An arginine near the middle of a surface helix is the most distinctive feature of this site. In the starting design it sits among an aspartate and two leucines of the binder, so it offers both a positive charge and a long side chain to pack against. The target is a RelE/ParE family toxin, the toxic half of a bacterial toxin-antitoxin pair, from the Rhizobium/Agrobacterium group. The binder is a nanobody. All structures and binding outcomes described here were computed, and none has been tested by experiment.

Target sequence: MPAKLFWTPKARVDVKSIYIKMREEQPRSSDRYFANIRRKVELLIEHPRLGERHPEVFRTARMLVEAPYVILYEIRPDTDDGPIDTVEIVRVVDGRRDLSALYKT

Starting nanobody sequence: QVQLVETGGGLVQPGGSLRLSCTASGFPDDYDLLTWYRQAPGKQRELVAVIRADSTSANYTDSVRGRFTISRDNTKNMVYLQMNSLKPEDTAVYYCNVLKSRSWGQGTQVTVSS

In silico complex, binder last:
């Protein structure tokens, strides 16, 4: 069963910032990079558990890799099996950062 | 249209390894997502692994993470799935594809049995 996909306001800002930066630095490839992020996120509609759990970032975190960025998201319910109702994209950030520092310990 | 041919399947004992290959005519642009799916008898086809066509990012389902590796050889127009530490639960027909393509190859059978 497909899950409903949502983006937090912060995640939407993250993606917009990446897109603007990419158009300035690599205009020929920027639209394809944005499309690749969107396509990978859309995988989560049918495959919500594709991302590995990363509880060291925050308790319910899951992560997809789209180098150099990572896509942090949550599923609801937060389970290892069974149907999933929602997928929420929480952040899209540079994966070279200390990701645990985004959320205080 | 991309035509896909999967090879490399076979019968292997638990704990063994296989390397699946996917050849494609008209391989997609570098930024398309290349996938491996599998389908066990009586079950829905499930995604196993995905990699961007330029080989920079890979993601795996929990059941195979750490055991399977998807890769691409750009010089040979090939996509691979290296399968290690195989379990009976990995028994399935394996298919490669481009994300959201409705065209499927015939797949390659992997059987893990003692």
């Amino acid at each position: 069963m497909p899950a409903k996909l949502f983006w937090t306001p912060k995640a939407r800002v993250d993606v917009k910032s990446i897109y603007i930066k990419m158009r300035e630095e690599q205009p020929r490839s920027s639209d394809r990079y944005f499309a690749n992020i969107r396509r990978k996120v859309e995988l989560l509609i049918e495959h919500p558990r594709l991302g590995e759990r990363h509880p060291e970032v925050f308790r319910t975190a899951r992560m997809l890799v789209e180098a150099p960025y990572v896509i942090l998201y949550e599923i609801r319910p937060d389970t290892d099996d069974g149907p999933i109702d929602t997928v929420e994209i929480v952040r899209v950030v540079d994966g070279r950062r200390d990701l645990s520092a985004l959320y205080k310990t | 249209q991309v035509q896909l041919v999967e090879t490399g399947g076979g019968l292997v004992q638990p704990g063994g390894s296989l390397r699946l290959s996917c050849t494609a005519s008209g391989f997609p642009d570098d930024y398309d997502l290349l996938t491996w799916y599998r389908q066990a008898p009586g079950k829905q086809r499930e995604l196993v692994a995905v990699i961007r066509a330029d080989s920079t990012s890979a993601n795996y389902t929990d059941s195979v993470r750490g055991r399977f590796t998807i890769s691409r050889d750009n010089t040979k127009n090939m996509v691979y799935l290296q399968m290690n530490s195989l379990k009976p639960e990995d028994t399935a027909v394996y298919y490669c594809n481009v994300l959201k393509s409705r065209s499927w190859g015939q797949g390659t059978q992997v059987t893990v049995s003692s």

Residue numbers run sequentially along each chain. The central arginine is target R39. Its helix also presents R32, N36, K40, E42 and L43, while strand residues R62 to E66 and the loops holding H47, L50 to E52 and A67 complete the site. In the starting binder, D32 and L33 in CDR1 and L99 in CDR3 met R39, and CDR2 lay across K40, L50 and E66. Each design below was compared with the best design so far.

### Design 1: Y31N/N59P

Two binder positions changed. Y31, in CDR1, packed against target R32; N59, at the end of CDR2, hydrogen-bonded to K40 and lay on L50 and L64. The design ranked far lower than the starting design, which was kept. The model gave no reliable placement for either new side chain. Proline cannot offer the side-chain amide of asparagine, which may have cost the K40 contact, but the two effects were not separated.

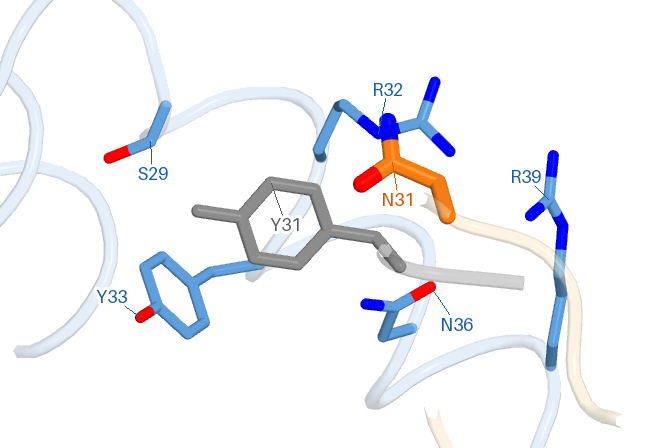
Close-up of Y31N near target R32, N36 and R39, with the old side chain in gray, the new one in orange and target residues in blue. These views use one predicted model apiece and draw its polar contacts as dashes; a bond that most other predictions lack is treated as absent in the text.

### Design 2: Y31E

Here Y31 alone was replaced, exchanging an aromatic ring on target R32 for an acidic chain. By the model, the design was about as likely to bind as the starting design, which remained the best design so far. E31 still packed against R32. Its negative charge suits an arginine, which perhaps offset the loss of the ring.

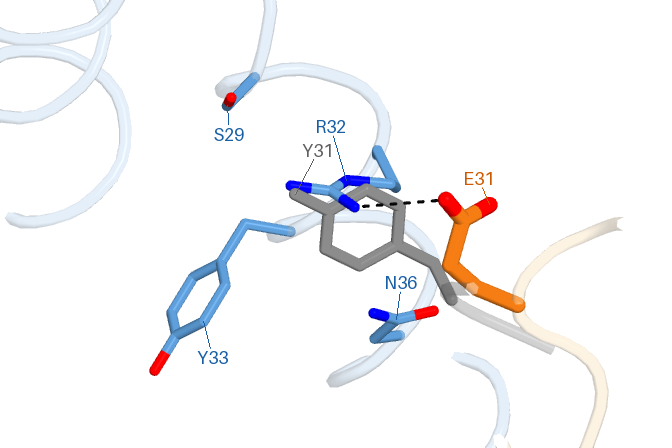
Close-up of Y31E, with target R32, Y33 and N36.

### Design 3: N59L

N59 was replaced on its own, putting at risk its hydrogen bond to target K40 and its packing on L50 and L64. The modelled interaction became far weaker, and the starting design was kept. L59 had no dependable position in the model. Leucine could in principle suit the two target leucines, but it cannot hydrogen-bond to K40, a likely part of the loss.

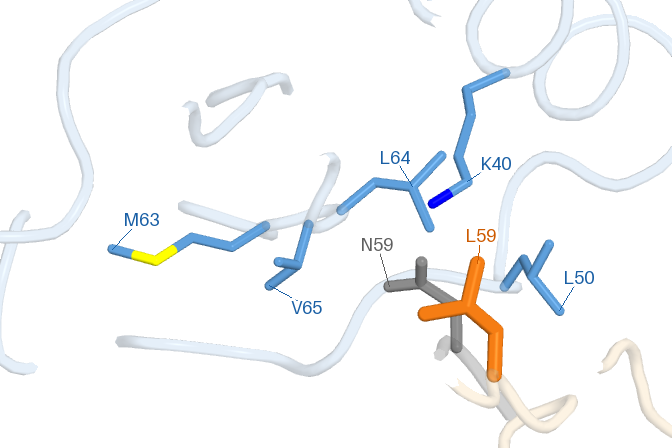
Close-up of N59L, with target K40, L50 and L64.

### Design 4: D29Y/D32A

Both replacements fell in CDR1. D29 had no steady contact with the target, whereas D32 formed a salt bridge with R39. The pair was computed to be highly unfavorable, so neither replacement was carried forward. Neither new residue was placed with confidence. Alanine has no charge to pair with R39, which probably contributed, though the share due to Y29 is unknown.

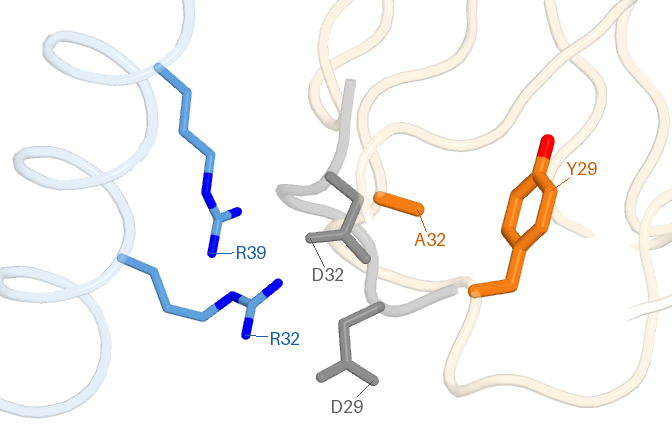
Close-up of D29Y/D32A, with target R32 and R39.

### Design 5: N59Y

This design put a tyrosine at position 59, where N59 touched target K40, L50 and L64. It scored far below the starting design, which stayed in place. The model could not settle Y59 against the site. Tyrosine keeps a polar group but is much larger than asparagine, so poor fit is a plausible reason.

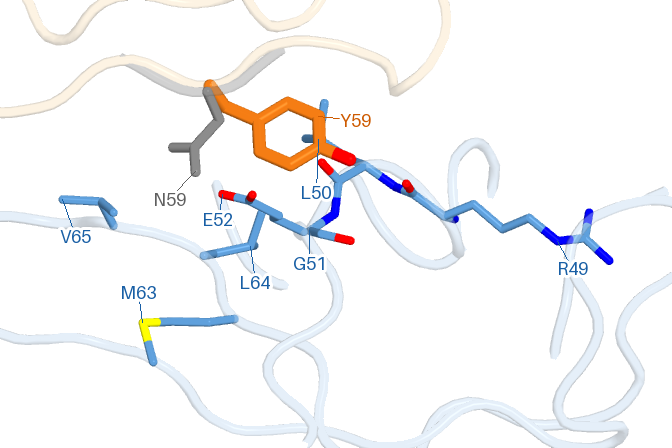
Close-up of N59Y, with target L50, G51, E52 and L64.

### Design 6: R52Y/T56N

In CDR2, R52 packed on target Y33, N36 and E66 and formed a salt bridge with E66, while T56 made only a marginal contact with A67. Replacing both gave a design far less likely to bind, by the model, and the starting design was retained. Neither Y52 nor N56 had a trustworthy pose. The contacts do not show which replacement did the harm, or why.

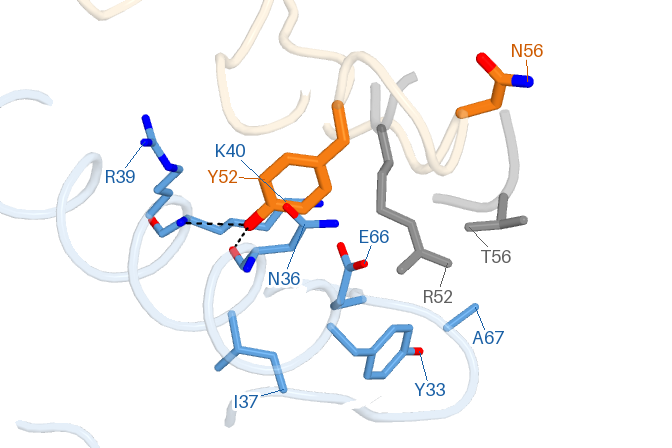
Close-up of R52Y/T56N, with target Y33, N36, K40, E66 and A67.

### Design 7: S57G/N59W

S57 packed on target E66, and its side chain hydrogen-bonded to the backbone of A67; N59 held K40, L50 and L64. With both replaced, the design ranked far below the starting design, which was kept. No firm placement emerged for G57 or W59. Glycine has no side chain to bond to A67, and tryptophan is far bulkier than asparagine; either could have contributed.

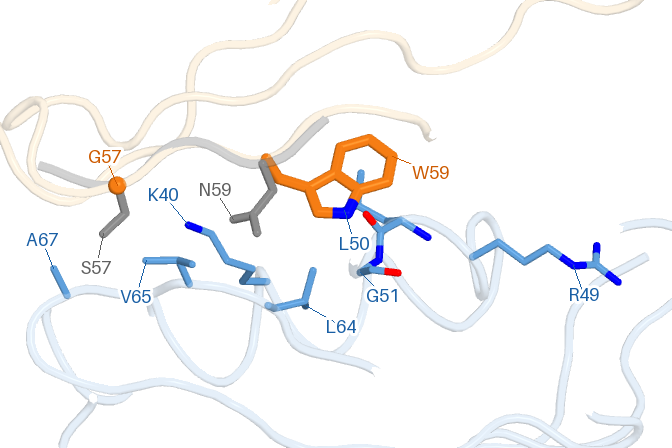
Close-up of S57G/N59W, with target K40, L50, L64 and A67.

### Design 8: R52S

R52 was replaced alone, exchanging a long, charged side chain for a short, polar one and giving up the salt bridge with target E66. This design scored above the starting design and became the best design so far, so S52 was carried forward. S52 itself made only faint contact with N36, K40 and E66. Nearby, however, binder D54 gained a salt bridge with R32, despite lying close to the like-charged E66. The smaller serine may have left room for that pairing.

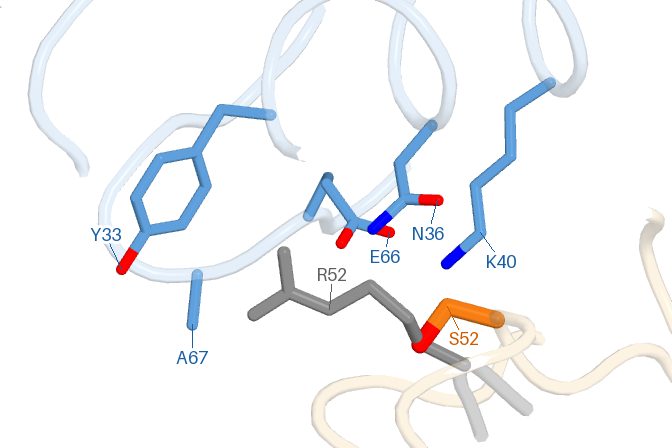
Close-up of R52S, with target N36, K40 and E66.

### Design 9: S52Y/D54N

Position 52 changed again, from the lightly touching S52 to tyrosine, and D54, which paired with target R32 and hydrogen-bonded to N36, became asparagine. The modelled interaction was far weaker than with S52 and D54, which were kept. Y52 did gain contacts, packing on N36, R39, K40 and E66 and hydrogen-bonding to the backbone of N36 and K40. N54 kept only its bond to N36. Neutral asparagine cannot form a salt bridge with R32, which may explain part of the drop.

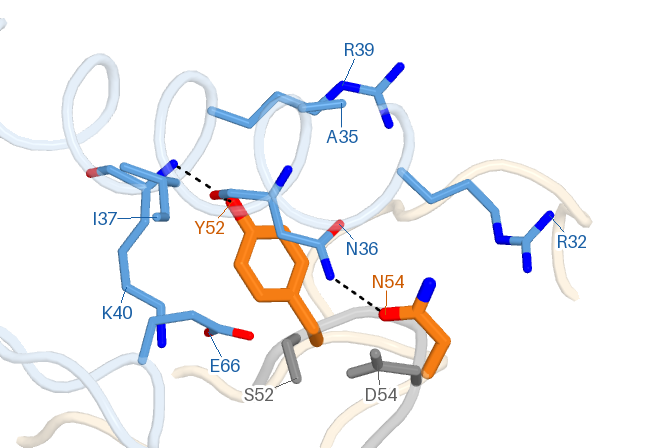
Close-up of S52Y/D54N, with target R32, N36, K40 and E66.

### Design 10: L33E/K100R

L33, in CDR1, packed on target R39, K40 and L43. K100, in CDR3, packed on R39 despite their like charges. Together the replacements were computed to be far less favorable than the best design so far, which did not change. E33 formed a salt bridge with K40 but sat near the like-charged E66, and R100 behaved much as K100 had. Binder V50 lost its packing on L43 and L50, and D54 lost its salt bridge with R32. A charged residue in place of greasy L33 probably disturbed the packing.

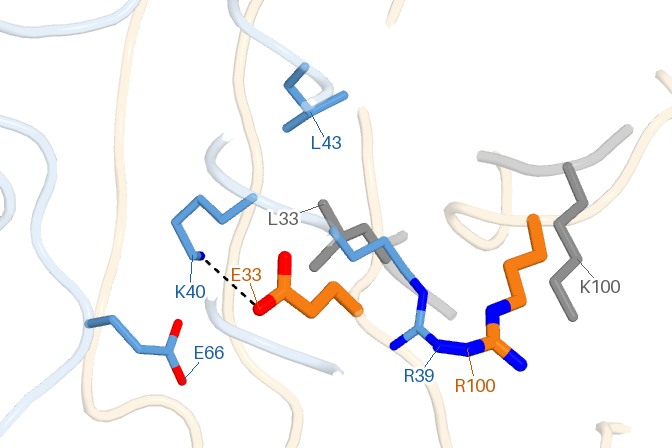
Close-up of L33E/K100R, with target R39, K40, L43 and E66.

### Design 11: L33S

Only L33 changed, so this design tested its packing on target R39, K40 and L43 directly. It ranked far lower, and L33 stayed. S33 made no steady contact with the target. Binder V50 also lost its hold on L50, and D54 lost its bonds to R32 and N36. Serine is likely too small and polar to replace leucine's packing.

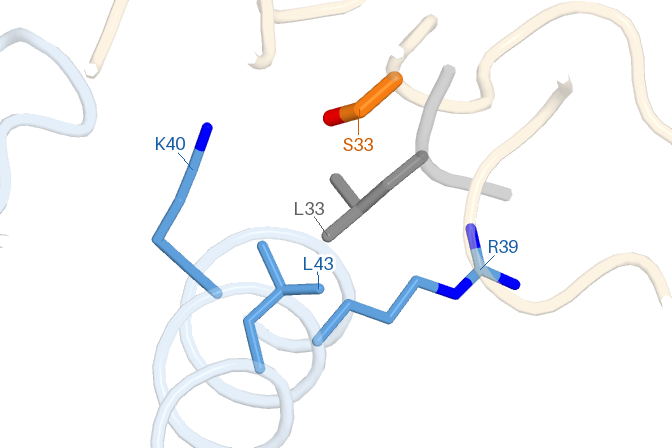
Close-up of L33S, with target R39, K40 and L43.

### Design 12: Y31W/N59S

Y31 packed on target R32 and used its backbone to hydrogen-bond to R39; N59 lay on L50 and L64. Replacing both left the design far less likely to bind, by the model, and neither replacement was kept. W31 still packed on R32, but its backbone bonded to N36 instead, and S59 reached only L50. Contacts made by binder L47, V50 and D54 were lost as well. The shorter serine may cover less of the surface, though the pair leaves this unproven.

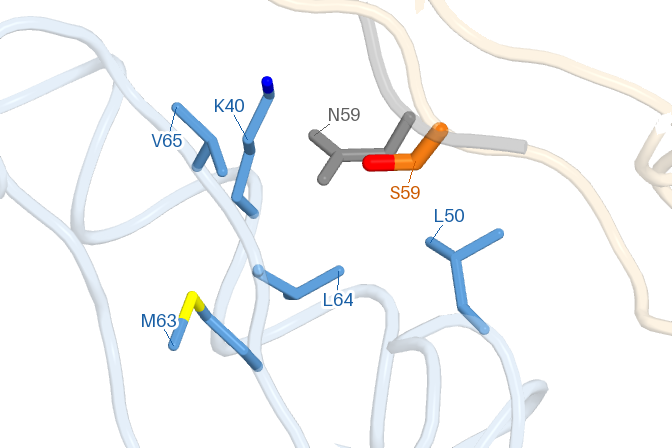
Close-up of N59S, with target K40, L50 and L64.

### Design 13: S57R/L99F

S57 touched target K40, V65, E66 and A67, partly through its backbone, and L99 in CDR3 packed on R39 and L43. The paired replacements scored far below the best design so far, which stood. Both new side chains lacked a convincing pose. Arginine is much larger than serine and may not fit the close contacts at position 57, but F99 was not tested separately.

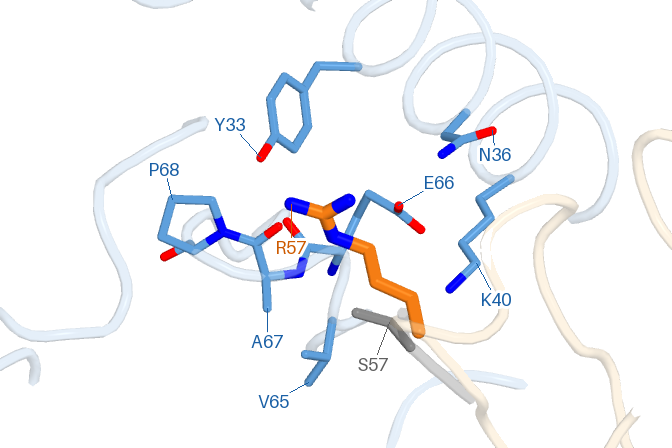
Close-up of S57R, with target K40, V65, E66 and A67.

### Design 14: Y31L/L99F

Y31, on target R32 and R39, became leucine, and L99, on R39 and L43, again became phenylalanine. The modelled interaction grew stronger, and both replacements joined S52 in the best design so far. L31 kept the contacts of Y31. F99 packed on E42 as well as R39 and L43, and neighboring K100 gained a salt bridge with E42 while moving out of its like-charge contact with R39. The larger phenylalanine probably covers more surface, but the gain belongs to the pair.

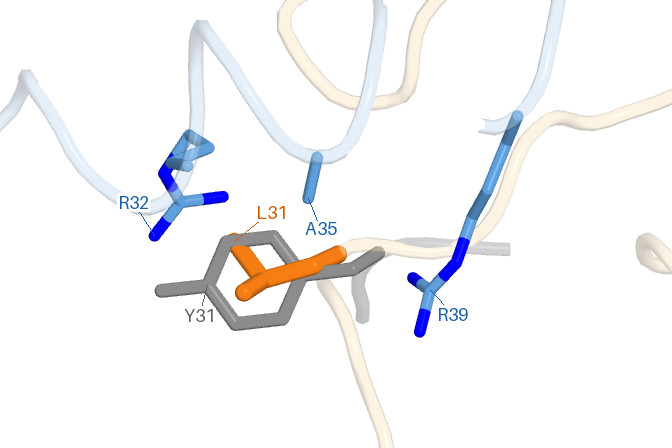
Close-up of Y31L, with target R32, A35 and R39.

### Design 15: D29F/K100R

By this stage D29 formed a salt bridge with target R39, and K100 one with E42. Replacing both gave a design that ranked far below the best design so far, and D29 and K100 were retained. R100 preserved the bond to E42, while F29 had no steady contact. L33 also lost its packing on L43. Uncharged phenylalanine cannot pair with R39, a reasonable explanation for some of the loss.

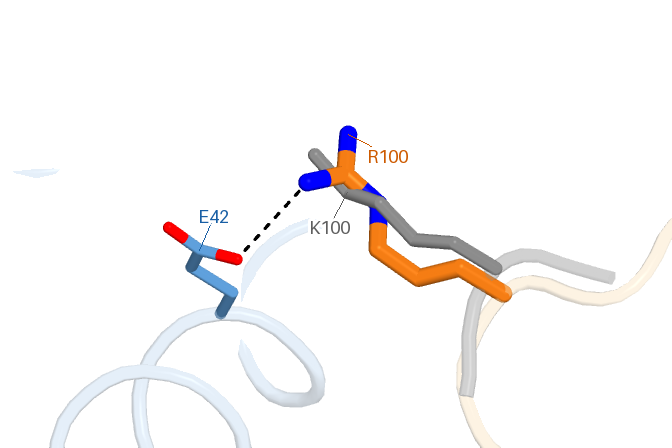
Close-up of K100R, with target E42.

### Design 16: T56G/K100R

T56, in CDR2, had no steady contact with the target, and K100 was paired with E42. This combination was more likely to bind, by the model, so G56 and R100 entered the best design so far. G56 still touched nothing steadily, and R100 kept the salt bridge with E42. S57 lost its packing on V65. These contacts do not explain the improvement, which cannot be assigned to either replacement.

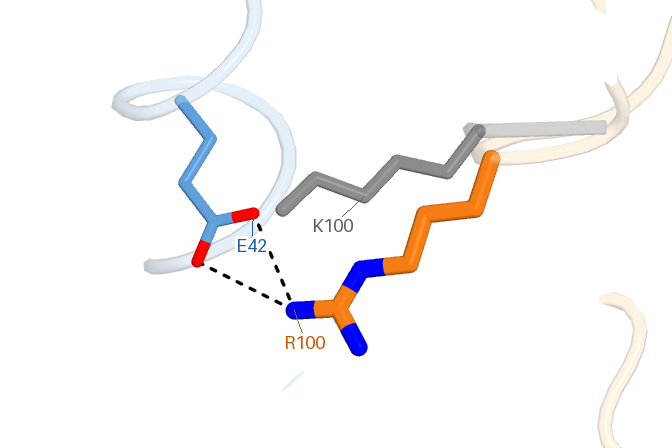
Close-up of K100R, with target E42.

### Design 17: R100G

The new R100, with its salt bridge to target E42, was replaced alone by glycine. The design scored below the best design so far, a plain loss but not among the largest, and R100 stayed. G100 had no steady contact, although binder L47 gained packing on L43. Losing the positive charge opposite E42 is the likely reason.

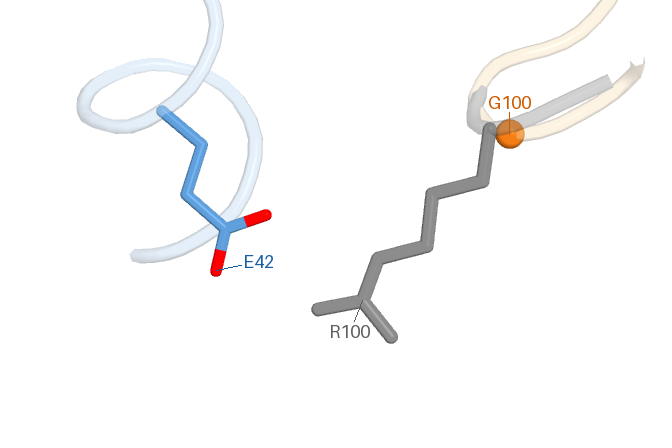
Close-up of R100G, with target E42.

### Design 18: D32T/N59R

D32 packed on and formed a salt bridge with target R39, and N59 bonded to K40 while resting on L50 and L64. Replacing both was computed to be highly unfavorable, and neither was carried forward. Neither T32 nor R59 was placed reliably. Threonine cannot pair with R39 by charge, and arginine shares the positive charge of K40, so both may have hurt.

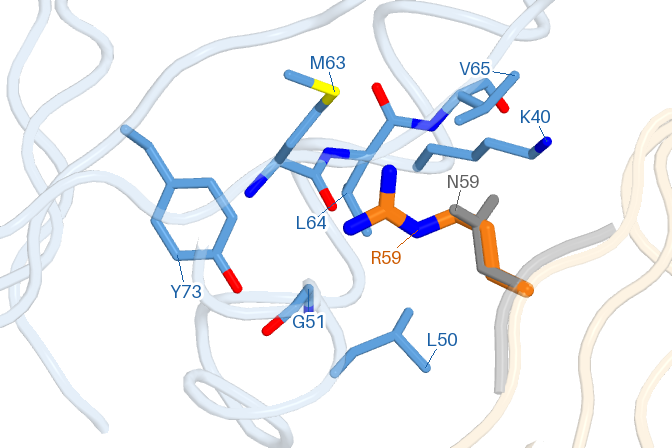
Close-up of N59R, with target K40, L50, M63 and L64.

### Final design

The best design overall was design 16, which carried Y31L, R52S, T56G, L99F and K100R. Its modelled interaction was far stronger than that of the starting design, and its predicted interface was confident.

Final nanobody sequence: QVQLVETGGGLVQPGGSLRLSCTASGFPDDLDLLTWYRQAPGKQRELVAVISADSGSANYTDSVRGRFTISRDNTKNMVYLQMNSLKPEDTAVYYCNVFRSRSWGQGTQVTVSS

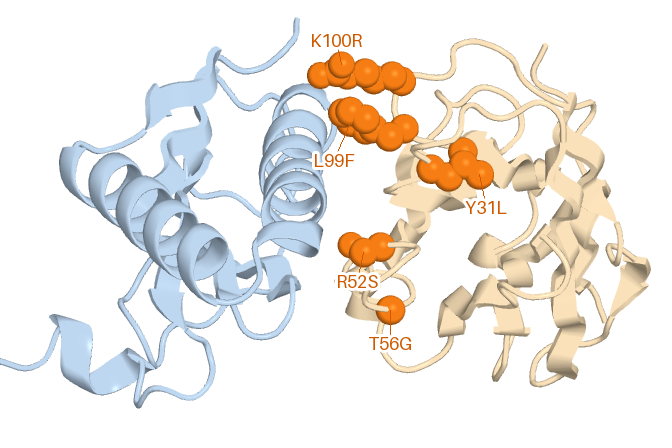
The whole final complex, with the target in pale blue, the binder in pale orange and the side chains that differ from the start as orange spheres.

### What this target wants from a binder

The predictions favored acidic side chains facing the target's arginines. D32 paired with R39, and both designs that removed it fell sharply, though each carried a second replacement. D54 opposite R32 carried the same lesson, with the same doubt. At position 29, aromatic residues appeared only in failing pairs.

Position 33 called for a greasy side chain against R39, K40 and L43: serine alone failed badly, as did glutamate in a pair. Position 59 was the strictest. Asparagine met K40, L50 and L64, and all six replacements ranked far lower, two of them, leucine and tyrosine, when tested alone. S57 also looked worth keeping, although glycine and arginine were tried there only in pairs.

Position 52 favored small serine over arginine, and tyrosine failed there in two pairs. Position 31 was more tolerant: glutamate made little difference, and leucine belonged to an improved pair. F99 succeeded in one pair and failed in another, so its value is less certain. Position 100 favored a positive charge facing E42, since glycine alone weakened the predicted interaction. Above all, the predictions advise against losing the acidic partner of R39, the greasy contact at position 33 or the asparagine at position 59.